Recognition of an Erysipelothrix RNA Methyltransferase by a Nanobody

Target, an RNA methyltransferase from Erysipelothrix: MIVVGKISVKAILKHQKRPISKLYMRQKRADKDAKYILGLAKSAGIPVEFVSDEVLCELTQTKSHGGVAVECEGRTCDNIKYKESMLYMCVEGLSDPYNMGEVLRTVSALGFDGVITPTYDFYEHEAKLIRASAGASESLVWHFSDDLAQTLTQMGSKGVRIVGAHRNDTSQSLTHYTFNSKSCIVIGGAYRGLSRNVLDTVQDMVRLDYDARVSLSTVGAVSVFAYAAFIQKEGNS

Starting binder, a 114-residue nanobody (VHH): QVQLVESGGGLVQAEGSLRLSCLVSGDIFSLNPLGWYRQAPGKQREFVARILRSGTTDYADSVRGRFTISKDNSKKTLYLQMGSLQPEDTAVYYCRLWAGDNYWGQGTQVTVSS

Co-folded model of the target and the binder:
């Protein structure tokens, strides 16, 4: 695939989370970002081709390339790294690439160690996802799971507290909930919530209390839970 | 834990054929690039072949047309079919999985006698 834009290209080259075959750059433009991008590519041993704007537009099928493009493959699946203090976000029921990018951006900004999602097919939309994430898709630990319930069960067996965003008669309010030093927050889709298999792995059911006739979007729920965990971690460090 | 275990190495006559296998434990096999590398005595480890998530393959020039990389996602197994083997192909062959980090097998010896 071809990914354009200085922010996305920097993140891809910096973090090396996908195979990169070539960097294309605009000729004769030596701004600060161009020098930095070139340096990343050289350090990684990535071939660089200097091209005209016309050639760059032809390669990328856009005028909005920012003078850079990278030819790369899809995002690799990270292995989950277990450590004494860790905070993960697991999201189920969110397959829109823009909304997924916003989730990745949010949890990265709030200091999460990683994200767990189902295996989604993003094909020609992956460049949109990377852009929406402001490059956080490249910097985060991102684990794709074919069986979220199995993944969450394994994390639980290794001492990670599985915290489900769910409203029922036994759920705790987020306002009074204290996150463990090892936590994975699990958020479901806006309409269906968490699947039964995933709910069965949840050790703590936590709800949001709000007075509305509509539910929060998945992105909105992620943002609220992520911030609540972030302020608790900052207060304890 | 992600572990890679190579098998199928051995002694073979020049112009012979051999098939290497690499069994990968864990749940990150099908989504990540997989490859074969080799190290001859006194030399640095070198690239042999790679298969990407898309199924796209890439080969070192020295093996192109003689070696074929493939995988079976259901068995979590990577293969290298080696044909027209030459003494210069003698090396320890390593399986690699790339997921930001590198995961390597312990290697399997291939010896091609003249």
């Amino acid at each position: 695939m071809i990914v354009v834009g200085k922010i996305s290209v920097k993140a891809i080259l910096k973090h090396q989370k996908r195979p990169i075959s070539k960097l294309y750059m605009r000729q004769k433009r030596a701004d600060k970002d161009a020098k930095y991008i070139l340096g990343l590519a050289k350090s990684a041993g990535i071939p660089v081709e200097f091209v005209s704007d016309e050639v760059l537009c032809e390669l990328t099928q856009t005028k909005s390339h920012g003078g850079v493009a990278v030819e790369c493959e899809g995002r690799t699946c990270d292995n989950i790294k277990y450590k004494e203090s860790m905070l993960y976000m697991c999201v189920e029921g969110l397959s829109d690439p823009y909304n997924m990018g916003e989730v990745l951006r949010t949890v990265s900004a709030l200091g999460f160690d990683g994200v767990i999602t189902p295996t989604y097919d993003f094909y020609e939309h992956e460049a949109k996802l990377i852009r929406a994430s402001a490059g956080a898709s490249e910097s985060l630990v991102w684990h794709f799971s074919d069986d979220l319930a199995q993944t969450l069960t394994q994390m639980g067996s290794k001492g990670v507290r599985i915290v489900g965003a769910h409203r029922n008669d036994t759920s705790q309010s987020l306002t009074h909930y204290t996150f463990n030093s090892k936590s994975c927050i699990v958020i479901g889709g806006a309409y269906r919530g968490l699947s039964r298999n995933v709910l069965d792995t949840v050790q703590d059911m936590v709800r949001l209390d709000y007075d509305a006739r509509v539910s929060l979007s998945t992105v909105g729920a992620v943002s609220v839970f992520a911030y609540a965990a972030f302020i608790q971690k900052e207060g304890n460090s | 834990q992600v572990q890679l275990v190579e098998s199928g190495g051995g002694l073979v006559q020049a112009e012979g054929s051999l098939r290497l296998s690499c069994l990968v434990s864990g749940d990150i096999f099908s989504l990540n690039p997989l490859g074969w590398y080799r190290q001859a005595p006194g030399k640095q480890r070198e690239f042999v072949a790679r298969i990407l998530r898309s199924g796209t393959t890439d080969y070192a020039d020295s093996v192109r047309g003689r070696f074929t990389i493939s995988k079976d996602n259901s068995k979590k197994t990577l293969y290298l079919q080696m044909g027209s083997l030459q003494p210069e192909d003698t090396a320890v062959y390593y399986c690699r999985l790339w997921a930001g980090d590198n995961y390597w097998g312990q290697g399997t010896q291939v010896t091609v006698s003249s």

The site lay mainly on two target loops, Q16 to P19 and E73 to K81. From the binder's first complementarity-determining region (CDR1), I28, L31 and N32 gathered around target C77, while D27 hydrogen-bonded to target H143. CDR2 met target E73 and R75. Binder P33 in CDR1 and W98 in CDR3 both rested against target P19 and T76, and binder D101 formed a salt bridge with target K81.

Residues are numbered sequentially along each chain, without an antibody numbering scheme. All structures and binding effects described here were computed, and none was measured. Each design was made from the best one so far, called the baseline, which was initially the starting nanobody.

Design 1. L31M was predicted to be neutral. In CDR1, leucine had packed against target C77, T119 and F144, and methionine reached the same residues. This patch apparently accepted either a branched or a flexible hydrophobic side chain of similar size. The baseline kept leucine.

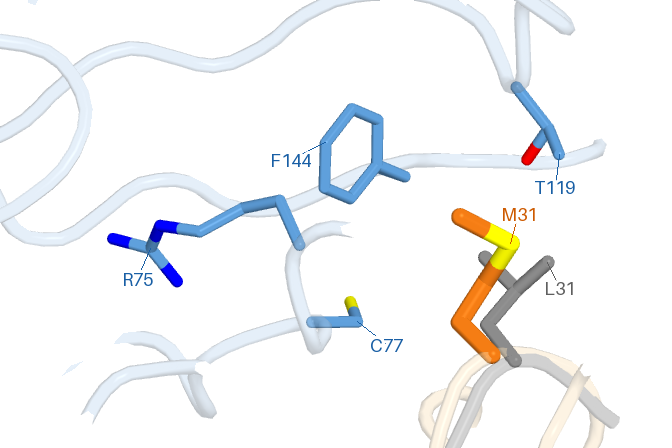
L31M beside target R75, C77, T119 and F144, with the old side chain in gray, the new one in orange and target residues in blue. The close-ups each come from a single predicted structure, whose polar contacts are dashed; the text follows the consensus of the predictions, so the two can differ.

Design 2. I28T/L31V/G100S was predicted to weaken binding greatly and was discarded. Binder I28 had lain against target C77 and N79, L31 had covered the neighboring patch, and G100 in CDR3 had only grazed the target. The variant could not be placed reliably. Shortening two hydrophobic CDR1 side chains may have loosened their packing, but their effects could not be separated from that of the serine.

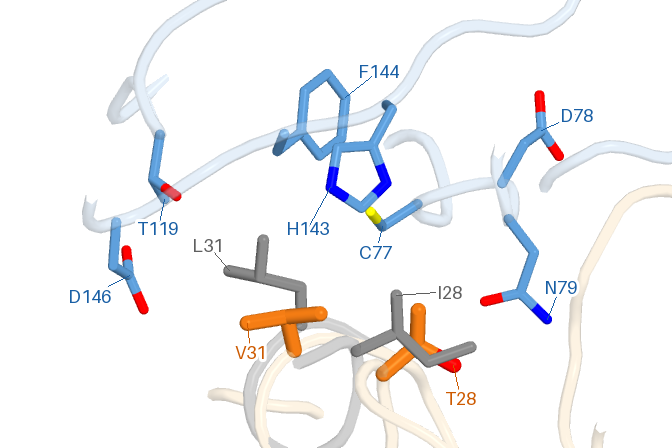
L31V and I28T with nearby target residues, including C77, N79, T119 and F144.

Design 3. L52F left predicted affinity essentially unchanged and was not retained. The CDR2 leucine had rested on target E73, whereas phenylalanine met target P19. Binder V2 gained contact with target N79, but binder L31, N32 and P33 lost target T119, T76 and P19, respectively. The larger ring seemed to redistribute packing without a net benefit.

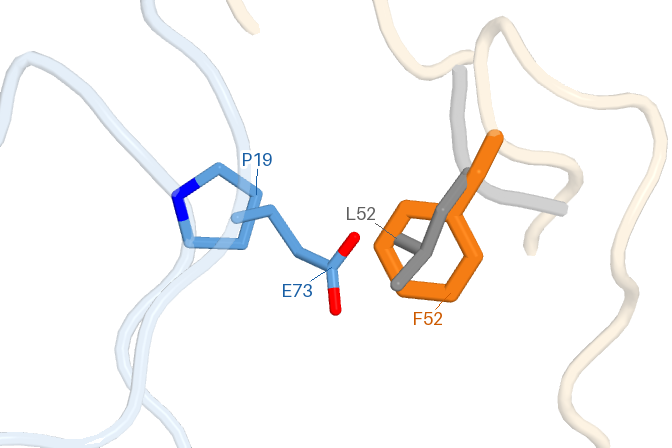
L52F shown with target P19 and E73.

Design 4. I28F/S54G/T56S was computed to be unfavorable, so the baseline stood. Binder F28 kept the contact with target N79 but lost C77, and glycine removed the CDR2 hydrogen bond to target E73. Neither residue at binder position 56 engaged the target steadily. Binder L31 also left target T119 and F144. These losses plausibly outweighed new contacts from binder R50 and G100, although no single mutation could be blamed.

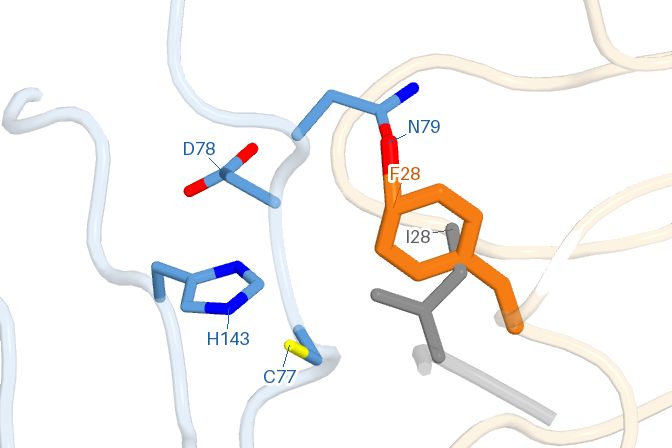
I28F near target C77, D78, N79 and H143.

Design 5. D27I/I28K/L52I was predicted to destabilize the complex and was set aside. Binder position 27 exchanged its hydrogen bond to target H143 for packing on N79. K28 gave up isoleucine's packing and merely brushed target D146, while binder I52 still met target E73. The nanobody shifted, losing its S54 hydrogen bond. Swapping charged and nonpolar character in CDR1 may have disturbed the fit, but the mutations were not tested singly.

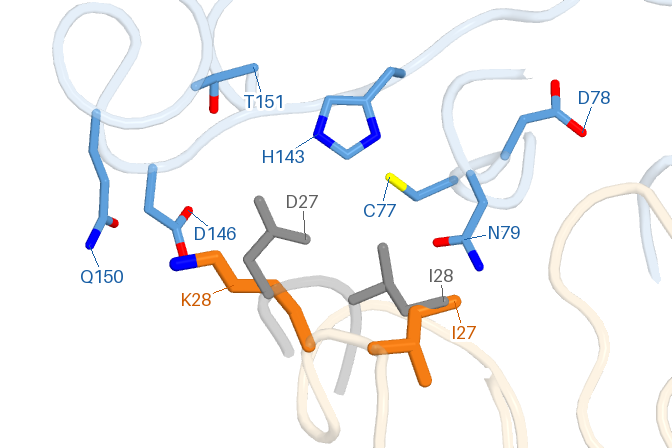
I28K and D27I among target residues including C77, N79, H143 and D146.

Design 6. With A99Y, predicted affinity decreased sharply, and alanine was kept. This CDR3 residue had lightly touched target T76, C77 and D78, and the tyrosine variant had no well-defined binding mode. A light contact need not imply spare room: the ring was probably too large to fit beside the target loop in this orientation.

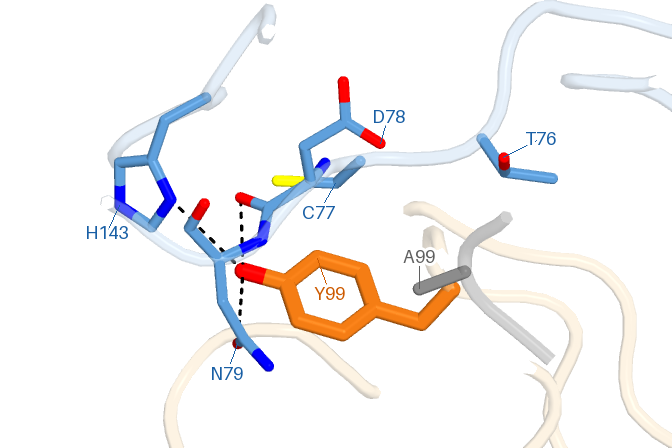
A99Y alongside target T76, C77, D78, N79 and H143.

Design 7. L31N/A99R/G100K was predicted to be roughly neutral and was not adopted. The nanobody took a different orientation, in which N31 and R99 had no steady partners and K100 only skimmed target M1 and E124. These contacts did not explain how the loss of L31 packing was offset. Nor did the result show that arginine would fit at position 99 in the original orientation.

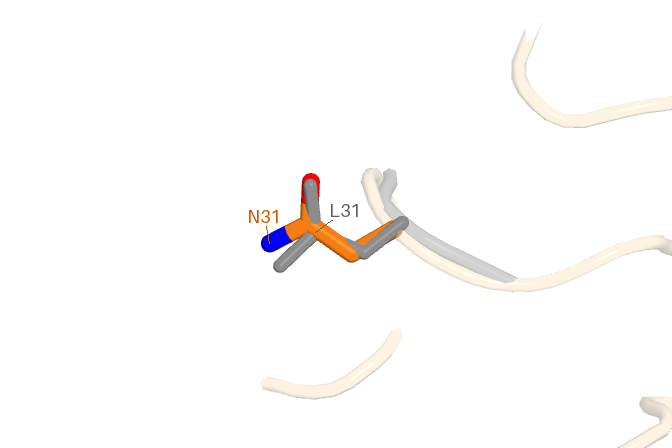
L31N with the old binder laid onto the new pose, where no target residue is close enough to be drawn.

Design 8. N32L was predicted to be strongly deleterious and was rejected. The CDR1 asparagine had packed against target T76 and C77 and hydrogen-bonded to the C77 backbone. With leucine, no dependable model of the complex emerged. Leucine is close to asparagine in size but lacks its amide, which suggested that this stretch of target backbone needed a polar partner.

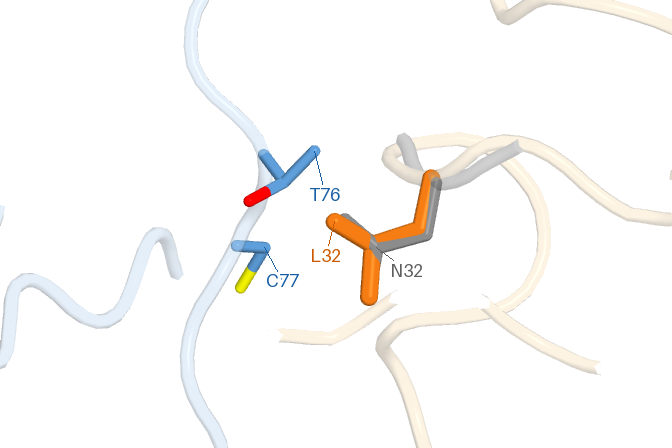
N32L beside target T76 and C77, with the variant laid onto the earlier design's pose.

Design 9. D27Q/N32V/R53F was computed to be highly unfavorable, leaving the baseline unchanged. The original residues had hydrogen-bonded to target H143 and the backbones of C77 and R75, respectively, and the variant's placement was uncertain. Losing the binder's N32 amide might have been enough, given design 8, though the other mutations could have contributed.

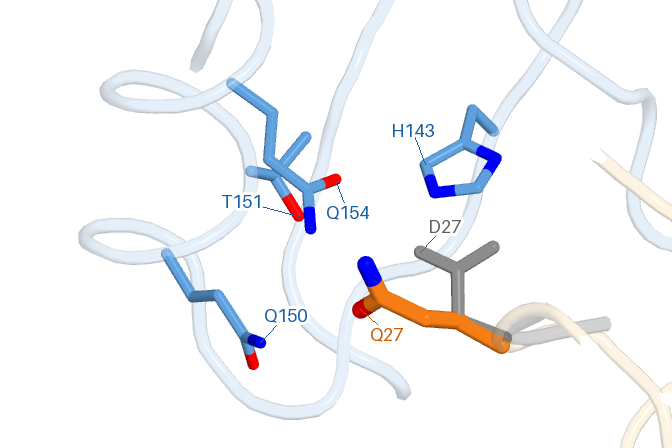
D27Q near target H143, Q150, T151 and Q154, with the variant laid onto the earlier design's pose.

Design 10. L52V made little difference to predicted affinity, and leucine stayed. Valine preserved the packing on target E73. The backbone of binder G100 gained a hydrogen bond to target T76, while binder S54 lost its bond to target E73 and some packing disappeared elsewhere. Together with L52F, this suggested that position 52 tolerated hydrophobic side chains of varied size.

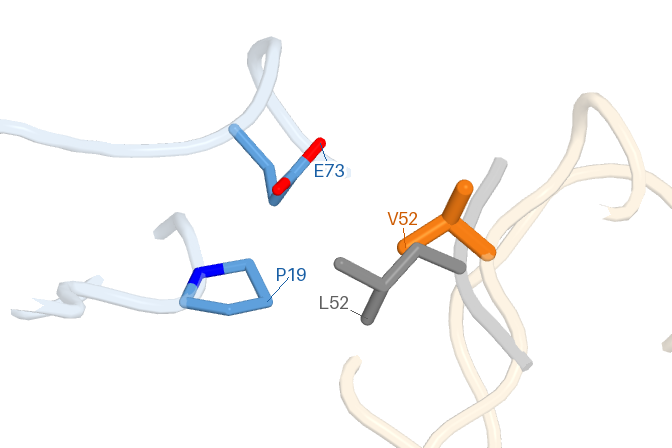
L52V shown with target P19 and E73.

Design 11. A99N/G100Q/D101Q was predicted to destabilize the complex severely and was dropped. Binder A99 and G100 had made only glancing contacts, whereas D101 had paired with target K81. The new contacts could not be assigned with confidence. Crowding by larger CDR3 side chains and loss of the salt bridge were both possible causes.

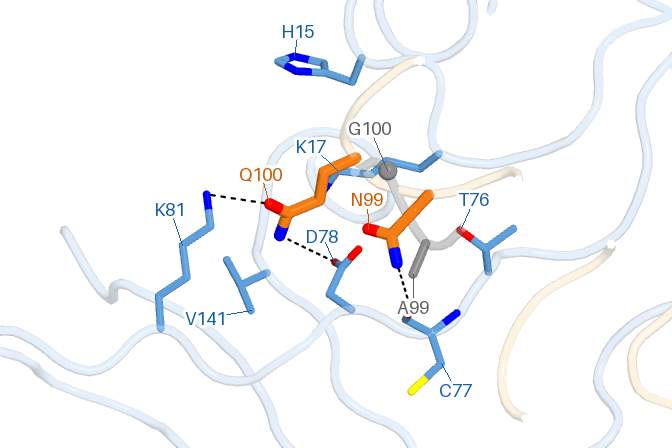
G100Q and A99N with target residues including K17, T76, C77, D78 and K81.

Design 12. G100N was predicted to strengthen binding and became the baseline. Glycine had scarcely reached target Q16, K17 and T76. Asparagine instead packed against target D78, N79 and K81 and hydrogen-bonded to the N79 backbone. Binder Y103 also gained a hydrogen bond to target N79, although binder N32, P33 and W98 each lost some packing. The short amide appeared to anchor CDR3 to the target's main chain, much as N32 anchored CDR1.

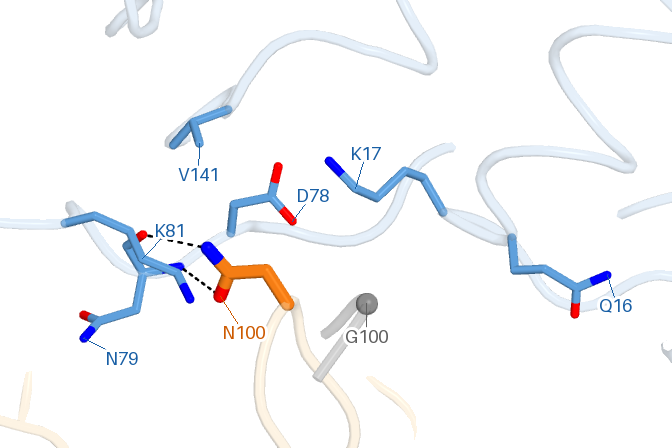
G100N amid target Q16, K17, D78, N79, K81 and V141.

Design 13. L52N/R53L/Y103W caused a large decrease in predicted affinity and was not carried forward. In the new baseline, binder L52 had packed on target P19 and E73, binder R53 had made only marginal contacts, and Y103 had hydrogen-bonded to target N79. The variant had no reliable orientation. A polar residue at position 52 or the missing tyrosine hydroxyl could have mattered, but this combination could not distinguish the causes.

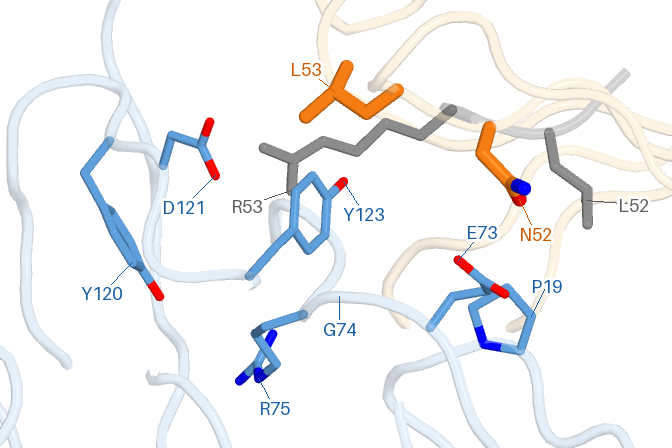
L52N and R53L near target residues including P19, E73, G74, R75 and Y120.

Design 14. Y103G was predicted to weaken binding greatly, so tyrosine remained. Its hydrogen bond from CDR3 to target N79 vanished, and glycine made no lasting contact. The nanobody shifted, regaining some CDR1 packing but losing contacts from its D27, L52 and S54. Because glycine removes the whole ring and frees the backbone, the penalty may have reflected poorer support for CDR3 as well as the lost bond.

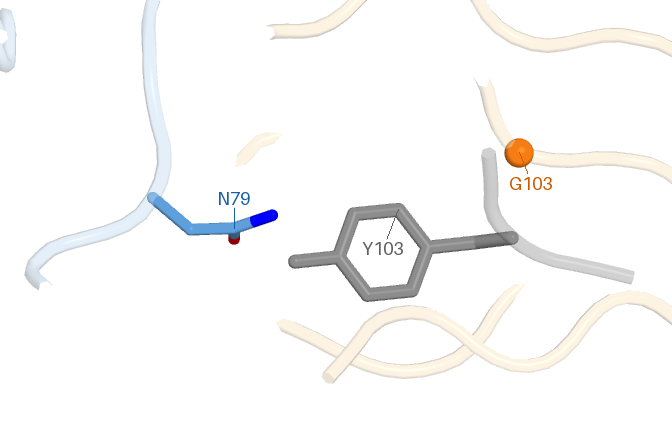
Y103G shown with target N79.

Design 15. I28G/T56S/N102G was predicted to be beneficial, and all three mutations joined G100N in the baseline. Binder I28 had packed on target C77, whereas glycine only grazed target N79. Binder position 56 lost a faint contact with target E73, and position 102 had no steady partner before or after. In a shifted pose, the binder's D27 backbone hydrogen-bonded to target N79 and its P33 and R50 met target P19, while packing on target H143 and F144 was lost. The glycines may have let the loops settle differently, but no mutation could be credited alone.

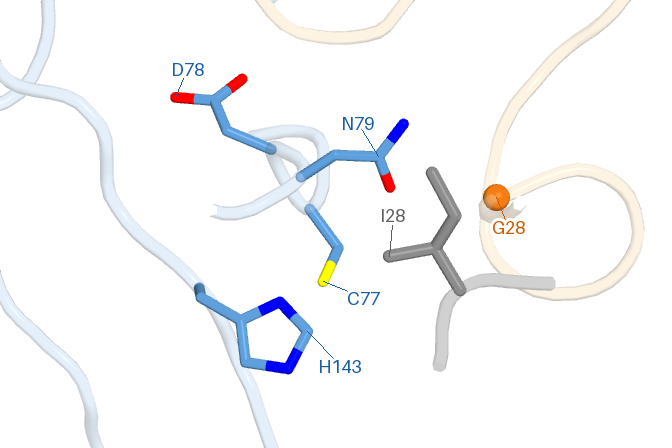
I28G near target C77, D78, N79 and H143.

Design 16. N100G was computed to be unfavorable, and asparagine was retained. It had packed on target D78, N79 and K81, with hydrogen bonds from its own backbone to D78 and from its side chain to the N79 backbone. Glycine offered only a backbone hydrogen bond to target T76. Binder R53 and D101 gained salt bridges to target D146 and K17, respectively, but D101 also approached the like charge of target D78. The reversion supported the value of asparagine in this second background.

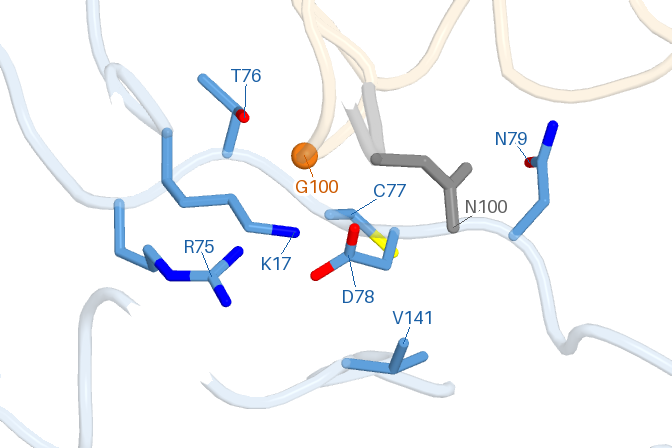
N100G with target residues including K17, T76, D78 and N79.

Design 17. G28D was predicted to be strongly deleterious, and the baseline kept glycine. That residue had sat lightly against target N79, and the aspartate variant could not be positioned with confidence. Earlier baselines had accommodated isoleucine here, so size alone was an incomplete explanation. The shifted loop may have needed glycine's flexibility, or a carboxylate may have been costly to place against the target.

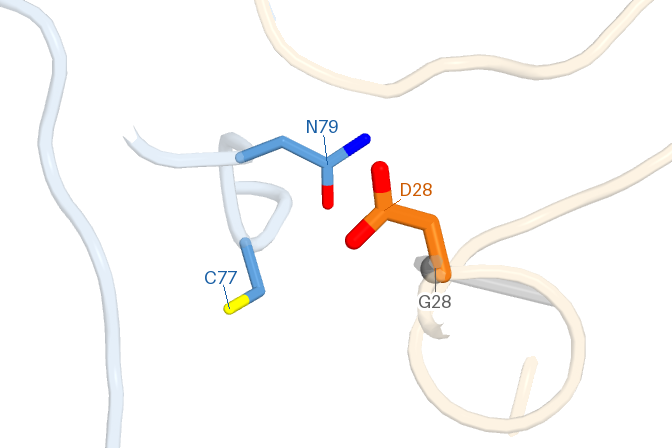
G28D beside target C77 and N79, with the variant laid onto the earlier design's pose.

The best design overall was design 15, which carried I28G/T56S/G100N/N102G. It was predicted to bind far better than the starting nanobody, and its interface was modelled with confidence.

Final sequence: QVQLVESGGGLVQAEGSLRLSCLVSGDGFSLNPLGWYRQAPGKQREFVARILRSGSTDYADSVRGRFTISKDNSKKTLYLQMGSLQPEDTAVYYCRLWANDGYWGQGTQVTVSS

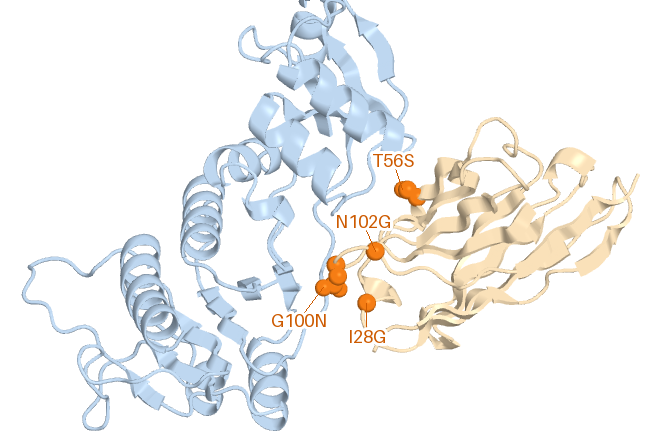
The whole final complex, with the target in pale blue, the binder in pale orange and the side chains that differ from the start as orange spheres.

The predictions favored a binder that paired short amides with the backbone of the target's C77 to N79 segment. Binder N32 served target C77 and binder N100 served target N79, and single mutations supported asparagine at both positions. The binder's backbone added hydrogen bonds at D27 and N100. Around this polar core, binder P33, R50 and W98 packed on target P19, although their side chains were never varied. Hydrophobic residues suited binder position 31 (leucine or methionine, against target C77) and position 52 (leucine or valine against target E73, or phenylalanine against P19).

The predictions also favored keeping a small residue at binder position 99 in this orientation and tyrosine at 103, even though the latter was not among the main final contacts. Glycines at 28 and 102 and serine at 56 were supported only as a set. The changes to avoid were a nonpolar replacement for N32, a bulky ring at 99, glycine at 100 or 103, and aspartate at 28.